# Fitting a nanobody to a helical face of a nitroreductase

This site on a putative NAD(P)H nitroreductase mixes hydrophobic helical surface with lysines, glutamates and an adjoining loop. A binder has to cover the oily side chains without stranding nearby charges away from water. All structures here, and all gains, losses and ties, are computed estimates rather than measurements.

Target sequence: MIFDIIKRRRSIFPAQYNDEPISRENIEKVLEAANFAPTHKKTEPWRFKVLQGEAKEKLGLFLSLKYMETDPKPKQFKVEKLIQNPKKAAAVIAICMQRDLQESVPEWEEVAATAMAVQNMWLCCTELGIGSYWSSPGLIKYMGDFFELNTGEVCLGFFYMGYTDEEIPVVSKGPWQEKVTWM

Starting nanobody: QVQLVESGGGSVQAGGSLRLSCAASGSTSGINAMAWFRQAPGKGREGVAVIRDGANYADAVKGRFTISQDNAKNTLYLQMNSLKPEDTAMYYCAALRRLSGREYRDGFPVDVYWGQGTQVTVSS

The predicted pose of the binder on its target:
């Protein structure tokens, strides 16, 4: 039931993943789910770059090099995390956004649409028993040095995917009623 | 394809100096950043120094280590002075290379490489 999937969805981090690979078929299901997200004026701004195998390790080293190059006081735990997180994941999907070149809608709407696409990916992962996590480090501004990005395309972060052997705790949320005004 | 080969490691007493070299060979055109990393036994890999337009260093080595490169020879250097026992590690060279359009595969215009490492041991 969709409500149960929504309630179970959690950020599950690369440190929690095991070594089990994710099938191409399941990655395709997750990407198809993203493509059903709504967009104003059908701009469909989401663009996904799937990294597996060597590509994940290349991403980790690139991010660590960029961090060392650009941070005035680089921290070693962050260098290690940047190297290891992509390596630990079974797949990493770079979340990119293609701005409509005619700018037919405000940019915030296209960011929102991309986020809705990623939420669909998360829900699909939850149904498939795949852990996932959206990371958006400040280093994403340098991803034009790693990917060929089209004019008007930017990277919004990385969607890490992996299976976990850990029990996923039930999490209570604050009362949703406090965030609602009935008019 | 790029190969990175480190050399210059060895054993030295605390306070001593070593100079590491990393020779890049193969398809080296397009290398635009190089770095040194290190890994002590049972520890994670950590960044030491990086060079592209200028140099940047980990706090633990600032003022003691100097990264430099000879572009004509595609060789990276790490001058290590005032060595301490905590500098004991396997030292790795790394390089970032921008690929030409004929070389890249399916949206990866960048490649990255590690060397095999050279051991540095600093005794007290």
């Amino acid at each position: 039931m969709i409500f149960d999937i929504i309630k179970r969805r959690r950020s599950i981090f690369p440190a929690q993943y095991n070594d089990e690979p994710i099938s191409r078929e399941n990655i395709e299901k997750v990407l198809e789910a993203a493509n059903f997200a709504p967009t104003h004026k059908k701009t469909e701004p989401w663009r996904f770059k799937v990294l597996q195998g060597e590509a994940k390790e290349k991403l980790g080293l690139f991010l660590s090099l960029k961090y060392m190059e650009t941070d005035p006081k680089p921290k070693q735990f962050k260098v290690e995390k940047l190297i290891q997180n992509p390596k630990k994941a079974a797949a990493v999907i770079a979340i990119c956004m293609q701005r409509d070149l005619q700018e037919s809608v405000p940019e915030w709407e296209e960011v929102a649409a991309t986020a809705m696409a990623v939420q669909n990916m998360w829900l699909c992962c939850t149904e498939l028993g795949i852990g996932s996590y959206w990371s958006s480090p400040g280093l994403i501004k340098y991803m034009g040095d790693f990917f060929e990005l089209n004019t008007g395309e930017v990277c919004l972060g990385f969607f890490y995917m992996g299976y976990t052997d850990e029990e996923i705790p039930v999490v209570s949320k604050g009362p949703w009623q406090e965030k609602v005004t009935w008019m | 394809q790029v190969q990175l080969v480190e050399s210059g490691g060895g054993s030295v007493q605390a306070g001593g100096s070593l100079r590491l070299s990393c020779a890049a060979s193969g398809s080296t055109s397009g290398i635009n950043a190089m770095a040194w990393f290190r890994q002590a036994p049972g520890k994670g890999r950590e960044g030491v120094a990086v060079i592209r337009d200028g140099a940047n260093y980990a706090d633990a080595v600032k003022g003691r280590f100097t990264i430099s490169q000879d572009n004509a020879k595609n060789t990276l250097y790490l001058q290590m002075n005032s060595l301490k026992p905590e500098d004991t590690a396997m030292y790795y060279c790394a390089a970032l290379r921008r690929l030409s359009g004929r070389e890249y595969r399916d949206g990866f215009p960048v490649d990255v490489y590690w060397g095999q490492g050279t051991q540095v041991t600093v005794s007290s």

Numbering runs sequentially along each chain, not by an antibody scheme. Each step edited the incumbent, the best design so far.

## 1. N56L/R105Y/D111W

In the binder, CDR2's N56 hydrogen-bonded to the backbone of target M68 and D71. In CDR3, R105 had no stable partner and D111 formed a salt bridge with target K58.

Predicted affinity was far lower, and the edits were dropped. The variant could not be placed reliably. Leucine and tryptophan cannot reproduce those polar contacts, but no single edit could be blamed.

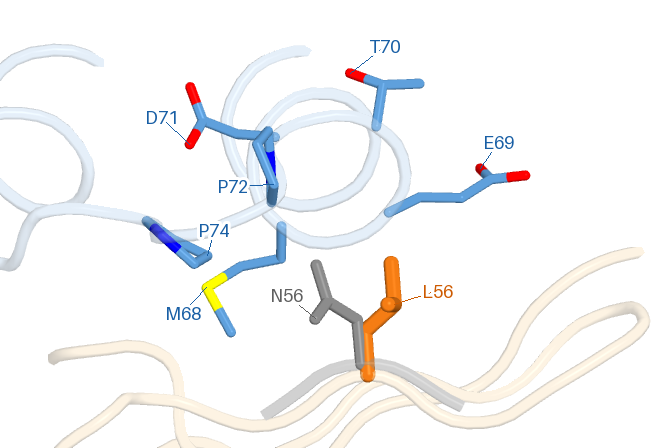
N56L near target M68 and D71, with the variant overlaid on the earlier pose; close-ups show old side chains in gray, new ones in orange and target residues in blue. Dashes in these pictures mark polar contacts in a single prediction; the text goes by what most predictions agree on, which may be fewer bonds.

## 2. V50H

The binder's V50, in CDR2, rested against target M68 and E69.

Computed binding went down sharply, so valine stayed. No dependable binding geometry emerged. A bulkier, polar ring may fit poorly into the space beside this helix.

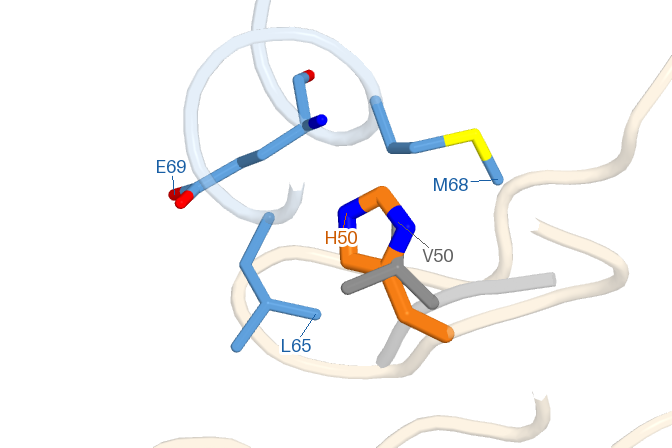
V50H with target L65, M68 and E69.

## 3. P109L/D111L

CDR3's P109 lay along target F146, F147 and E148, while D111 paired with target K58.

The variant came out behind in the prediction and was discarded. Leucine at 109 supplied the backbone NH that proline lacks and hydrogen-bonded to the backbone of target F146. L111, however, only grazed target K58, and losing the salt bridge may have outweighed the new bond.

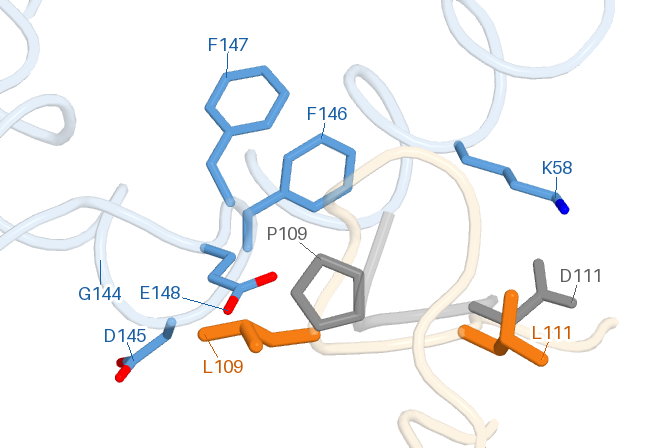
P109L/D111L with target K58 and G144 through E148.

## 4. V50K/F108L/P109K

Binder V50 touched target M68 and E69, while F108 and P109 both leaned on target F146 and F147.

Predicted affinity was about level, and the incumbent stood. K50 and L108 kept their predecessors' partners. K109 hydrogen-bonded to the backbone of target G144 and F146, but binder N56 lost its hydrogen bonds. Favorable and unfavorable changes may have cancelled.

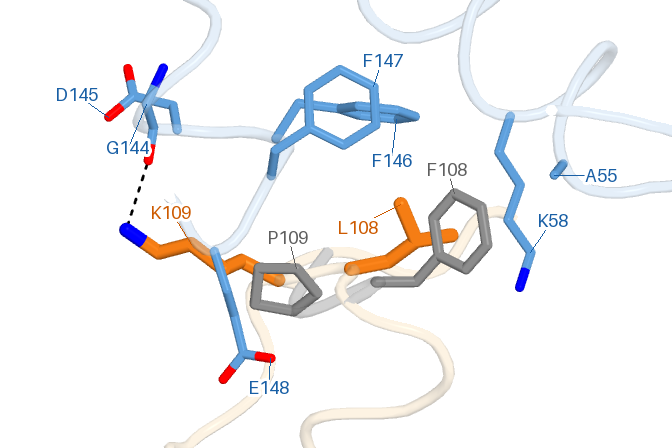
P109K and F108L with target G144, F146 and F147.

## 5. L96F/V110I/D111E

In CDR3, L96 touched target F62 and L65, V110 touched target D145 and F146, and D111 held the salt bridge.

The result was a large predicted loss, and nothing was kept. The pose was too uncertain to read contacts from. Each edit preserved chemical character but added size, so crowding is a plausible cause.

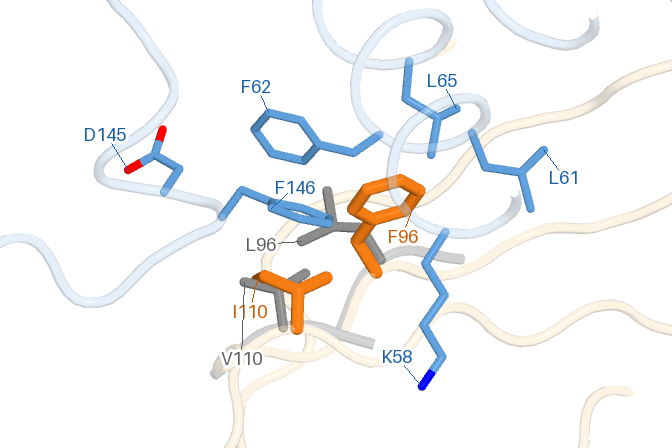
L96F and V110I with target F62, L65, D145 and F146.

## 6. P109K

Binder P109, beside target F146 through E148, was changed alone.

Computed binding went up sharply, and this became the incumbent. K109 made a backbone-to-backbone hydrogen bond with target F146, and its side chain donated another to the backbone of target G144. Lysine probably suited this spot because it supplied both a free NH and a long reach to a carbonyl. By inference, the accompanying edits in step 4 had offset this benefit.

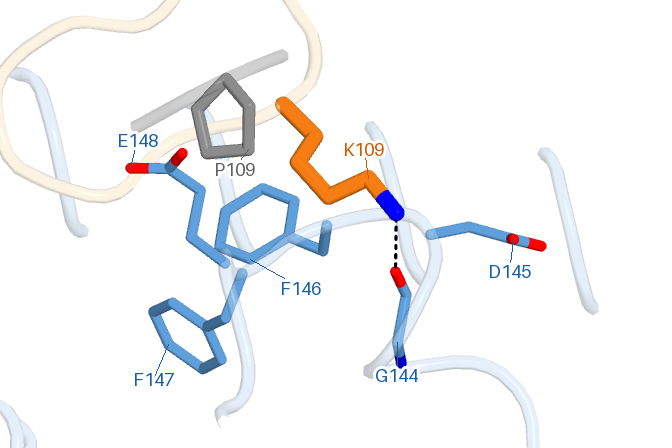
P109K with target G144 through E148.

## 7. R52Y

CDR2's R52 formed a salt bridge with target E69 but also sat near the like charge of target K66.

The prediction was essentially a tie, so arginine remained. Y52 lay against target E69 and hydrogen-bonded to its backbone. That bond and relief from repulsion may have compensated for the lost ion pair.

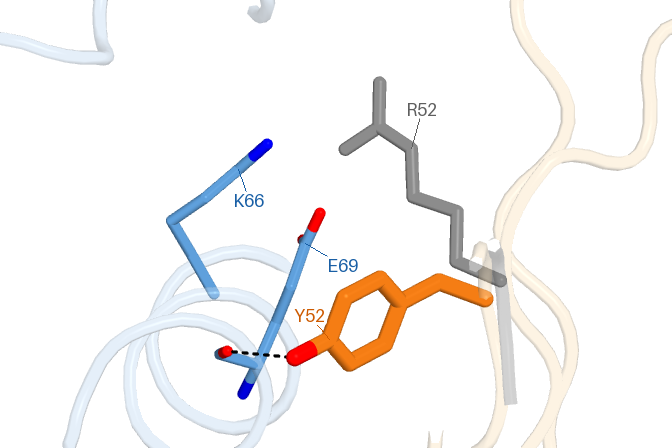
R52Y with target K66 and E69.

## 8. A33T/V112L

CDR1's A33 had no lasting target contact, and CDR3's V112 touched target K58 and L61.

Predicted affinity was higher, and both edits were carried forward. L112 kept those neighbors and reached target F62 and F146, whereas T33 merely brushed target E69. Better filling of the hydrophobic patch is the likelier explanation, although neither edit was tested alone.

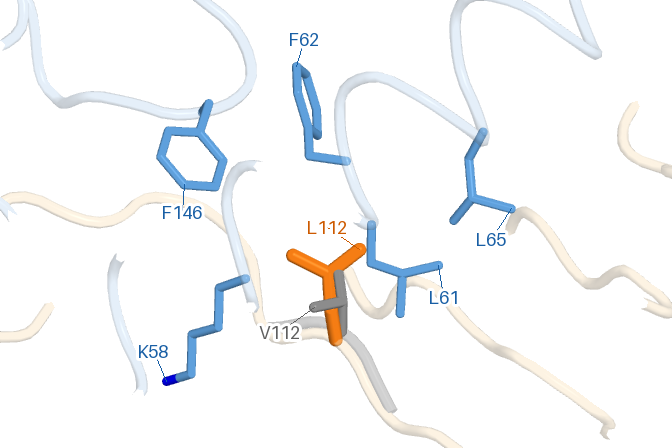
V112L with target K58, L61, F62 and F146.

## 9. K109F/D111R

Binder K109 bonded to the backbone of target G144 and F146, and D111 paired with target K58.

This pair came out far behind in the prediction and was dropped. F109 kept the backbone bond to target F146 but lost the one to G144. R111 found no stable partner, plausibly because it brought a positive charge toward a lysine. Either change could have been costly.

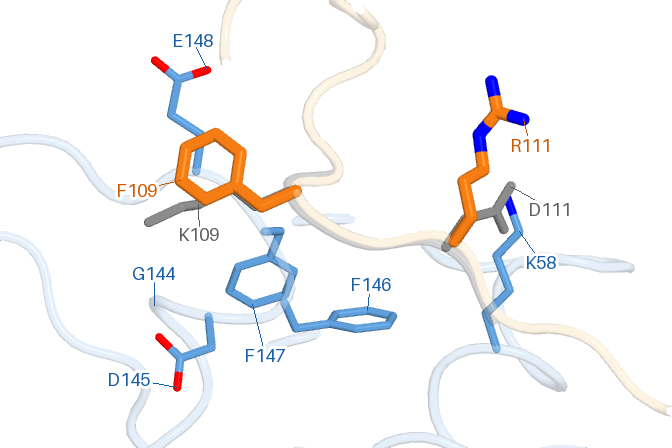
K109F/D111R with target K58, G144 and F146.

## 10. A58Y/V110F/Y113D

CDR2's A58 skimmed target M68 and Q76. In CDR3, V110 touched target F146 and Y113 grazed target L61.

Computed binding fell steeply, leaving the incumbent in place. Y58 reached target M68 and P74, F110 added target F62 and D145, and D113 stayed marginal. Meanwhile, the binder's framework F37 lost target V79, and N56 lost its hydrogen bonds. The larger rings may have shifted the binder out of its fit.

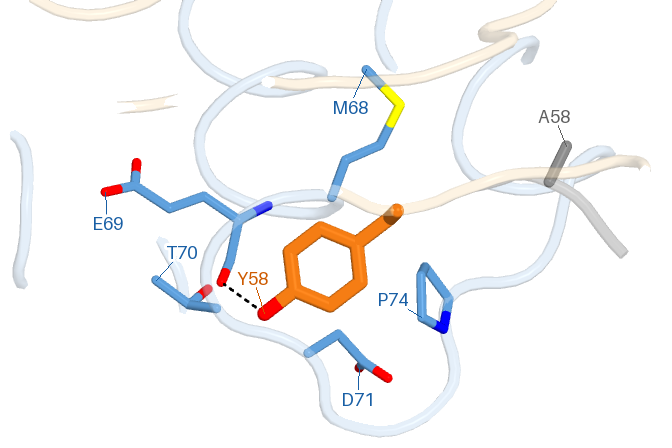
A58Y with target M68 and P74, the old binder overlaid on the new pose.

## 11. A58S/F108L

Binder A58 sat at the edge of the interface, and F108 contacted target A55 and F146.

Predicted affinity hardly moved, and neither edit was adopted. S58 only brushed target Q76, while L108 lay against target F146 and F147. Position 108 apparently did not need an aromatic ring, which made V50K the likelier liability in step 4.

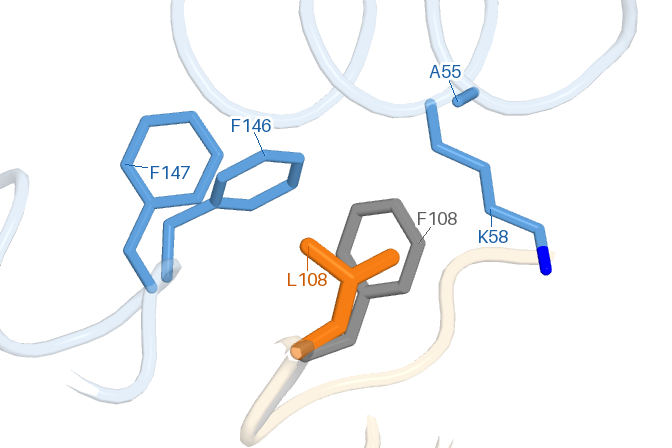
F108L with target A55, F146 and F147.

## 12. Y57W/L112Y/Y113H

Binder Y57, in CDR2, and Y113 made only glancing contacts, with target P74 and L61 respectively. L112 nestled among target K58, L61, F62 and F146.

A large predicted loss followed, and the edits were discarded. W57 met target M68, and H113 had no steady partner. Y112 hydrogen-bonded to target E54 but left L61, F62 and F146. Giving up that hydrophobic patch probably contributed.

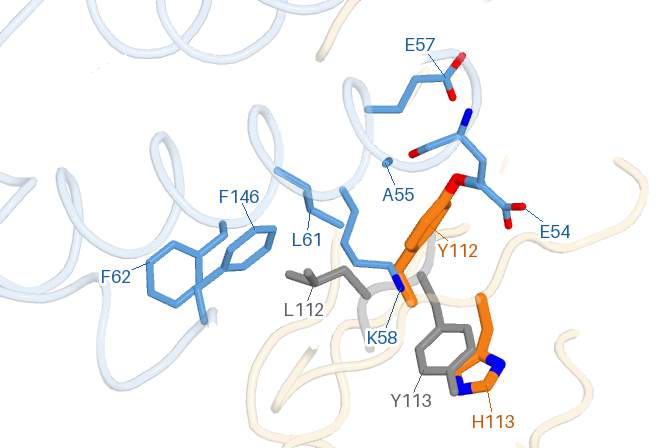
L112Y and Y113H with target E54, K58, L61, F62 and F146.

## 13. F108W/K109R/Y113M

Binder F108 touched target A55 and F146, K109 bonded to the target backbone, and Y113 remained peripheral.

Computed binding was about unchanged, so the incumbent stayed. W108 added contact with target K58, and M113 still only grazed target L61. R109 preserved the bonds to target G144 and F146, suggesting that either long, basic side chain could serve.

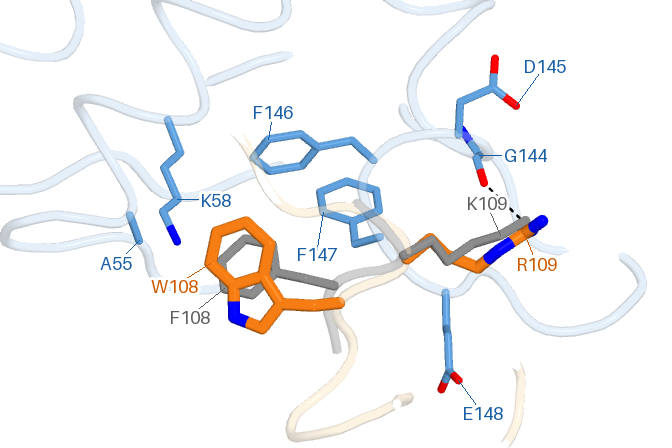
K109R and F108W with target K58, G144 and F146.

## 14. T33L/G107S/K109E

Binder T33 brushed target E69, CDR3's G107 shared a backbone hydrogen bond with target E148, and K109 reached target G144.

Predicted affinity was lower, and the edits were not kept. L33 settled against target L65 and E69, and S107 retained the backbone bond. E109 kept its bond to target F146 but lost G144, since a carboxylate cannot donate to a carbonyl. That loss, and added negative charge near target D145 and E148, may explain the decline, though binder L96, Y104 and F108 also shed contacts.

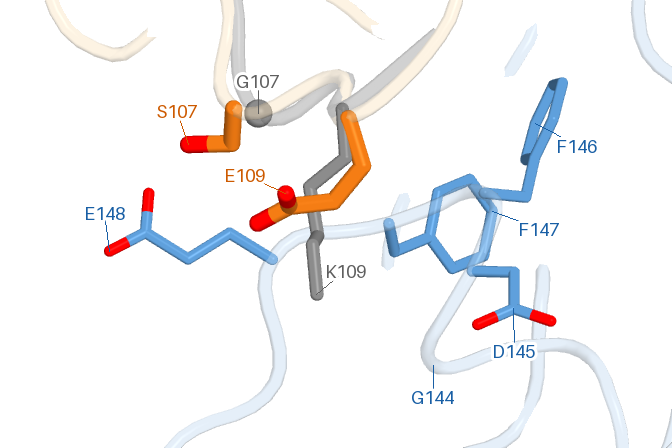
K109E and G107S with target G144, D145, F146 and E148.

## 15. Y57T/L96E/Y104R

Binder Y57 grazed target P74, L96 touched target F62 and L65, and CDR3's Y104 lay against target E148.

The variant came out ahead in the prediction and became the incumbent. T57 hydrogen-bonded to target E69, R104 formed a salt bridge with target E148, and the backbone of framework R45 bonded to target E80. These additions may have outweighed E96's weakened hydrophobic contacts and the loss of binder N56's hydrogen bonds. The gain did not establish that glutamate itself helped at 96.

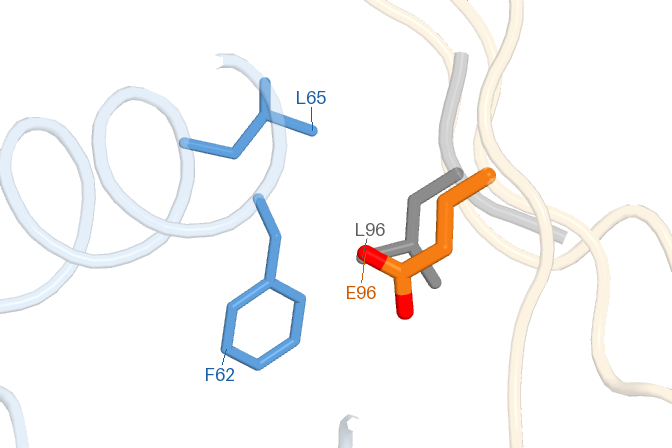
L96E with target F62 and L65.

## The resulting design

The best design carried A33T/Y57T/L96E/Y104R/P109K/V112L. Its predicted affinity was far higher than the starting nanobody's, and its interface was modelled with confidence.

Final nanobody: QVQLVESGGGSVQAGGSLRLSCAASGSTSGINTMAWFRQAPGKGREGVAVIRDGANTADAVKGRFTISQDNAKNTLYLQMNSLKPEDTAMYYCAAERRLSGRERRDGFKVDLYWGQGTQVTVSS

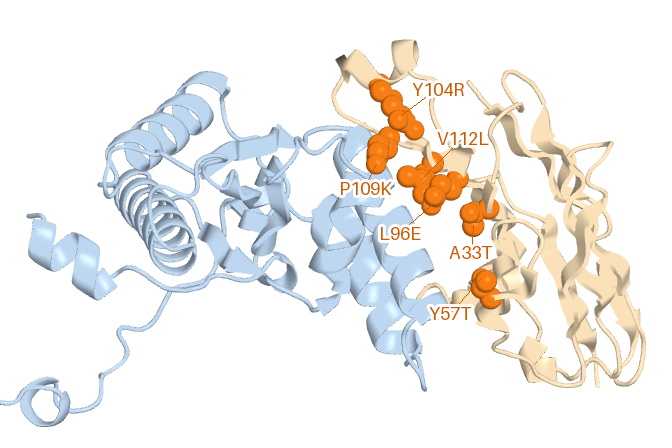
The whole final complex, with the target in pale blue, the binder in pale orange and side chains that differ from the start as orange spheres.

## What this target wants

The predictions favored hydrophobic cover over the target's helical face. Binder F37 and W114 spanned target L61 and I83, V50 sat against target L65 and M68, and L112 linked target L61, F62 and F146. Position 108 appeared to accept phenylalanine, leucine or tryptophan.

The best-supported preference was for lysine at binder 109, with arginine a likely substitute, bonding to the backbone of target G144 and F146. Around the hydrophobic patch, the predictions favored aspartate at binder 111 for target K58. Arginine at 104 for target E148 and threonine at 57 for target E69 were supported only as part of a combined change.

They argued against histidine at binder 50 and proline at 109. Replacing D111, putting glutamate at 109 and placing aromatic rings at 110 or 112 also accompanied predicted losses, though always alongside other edits.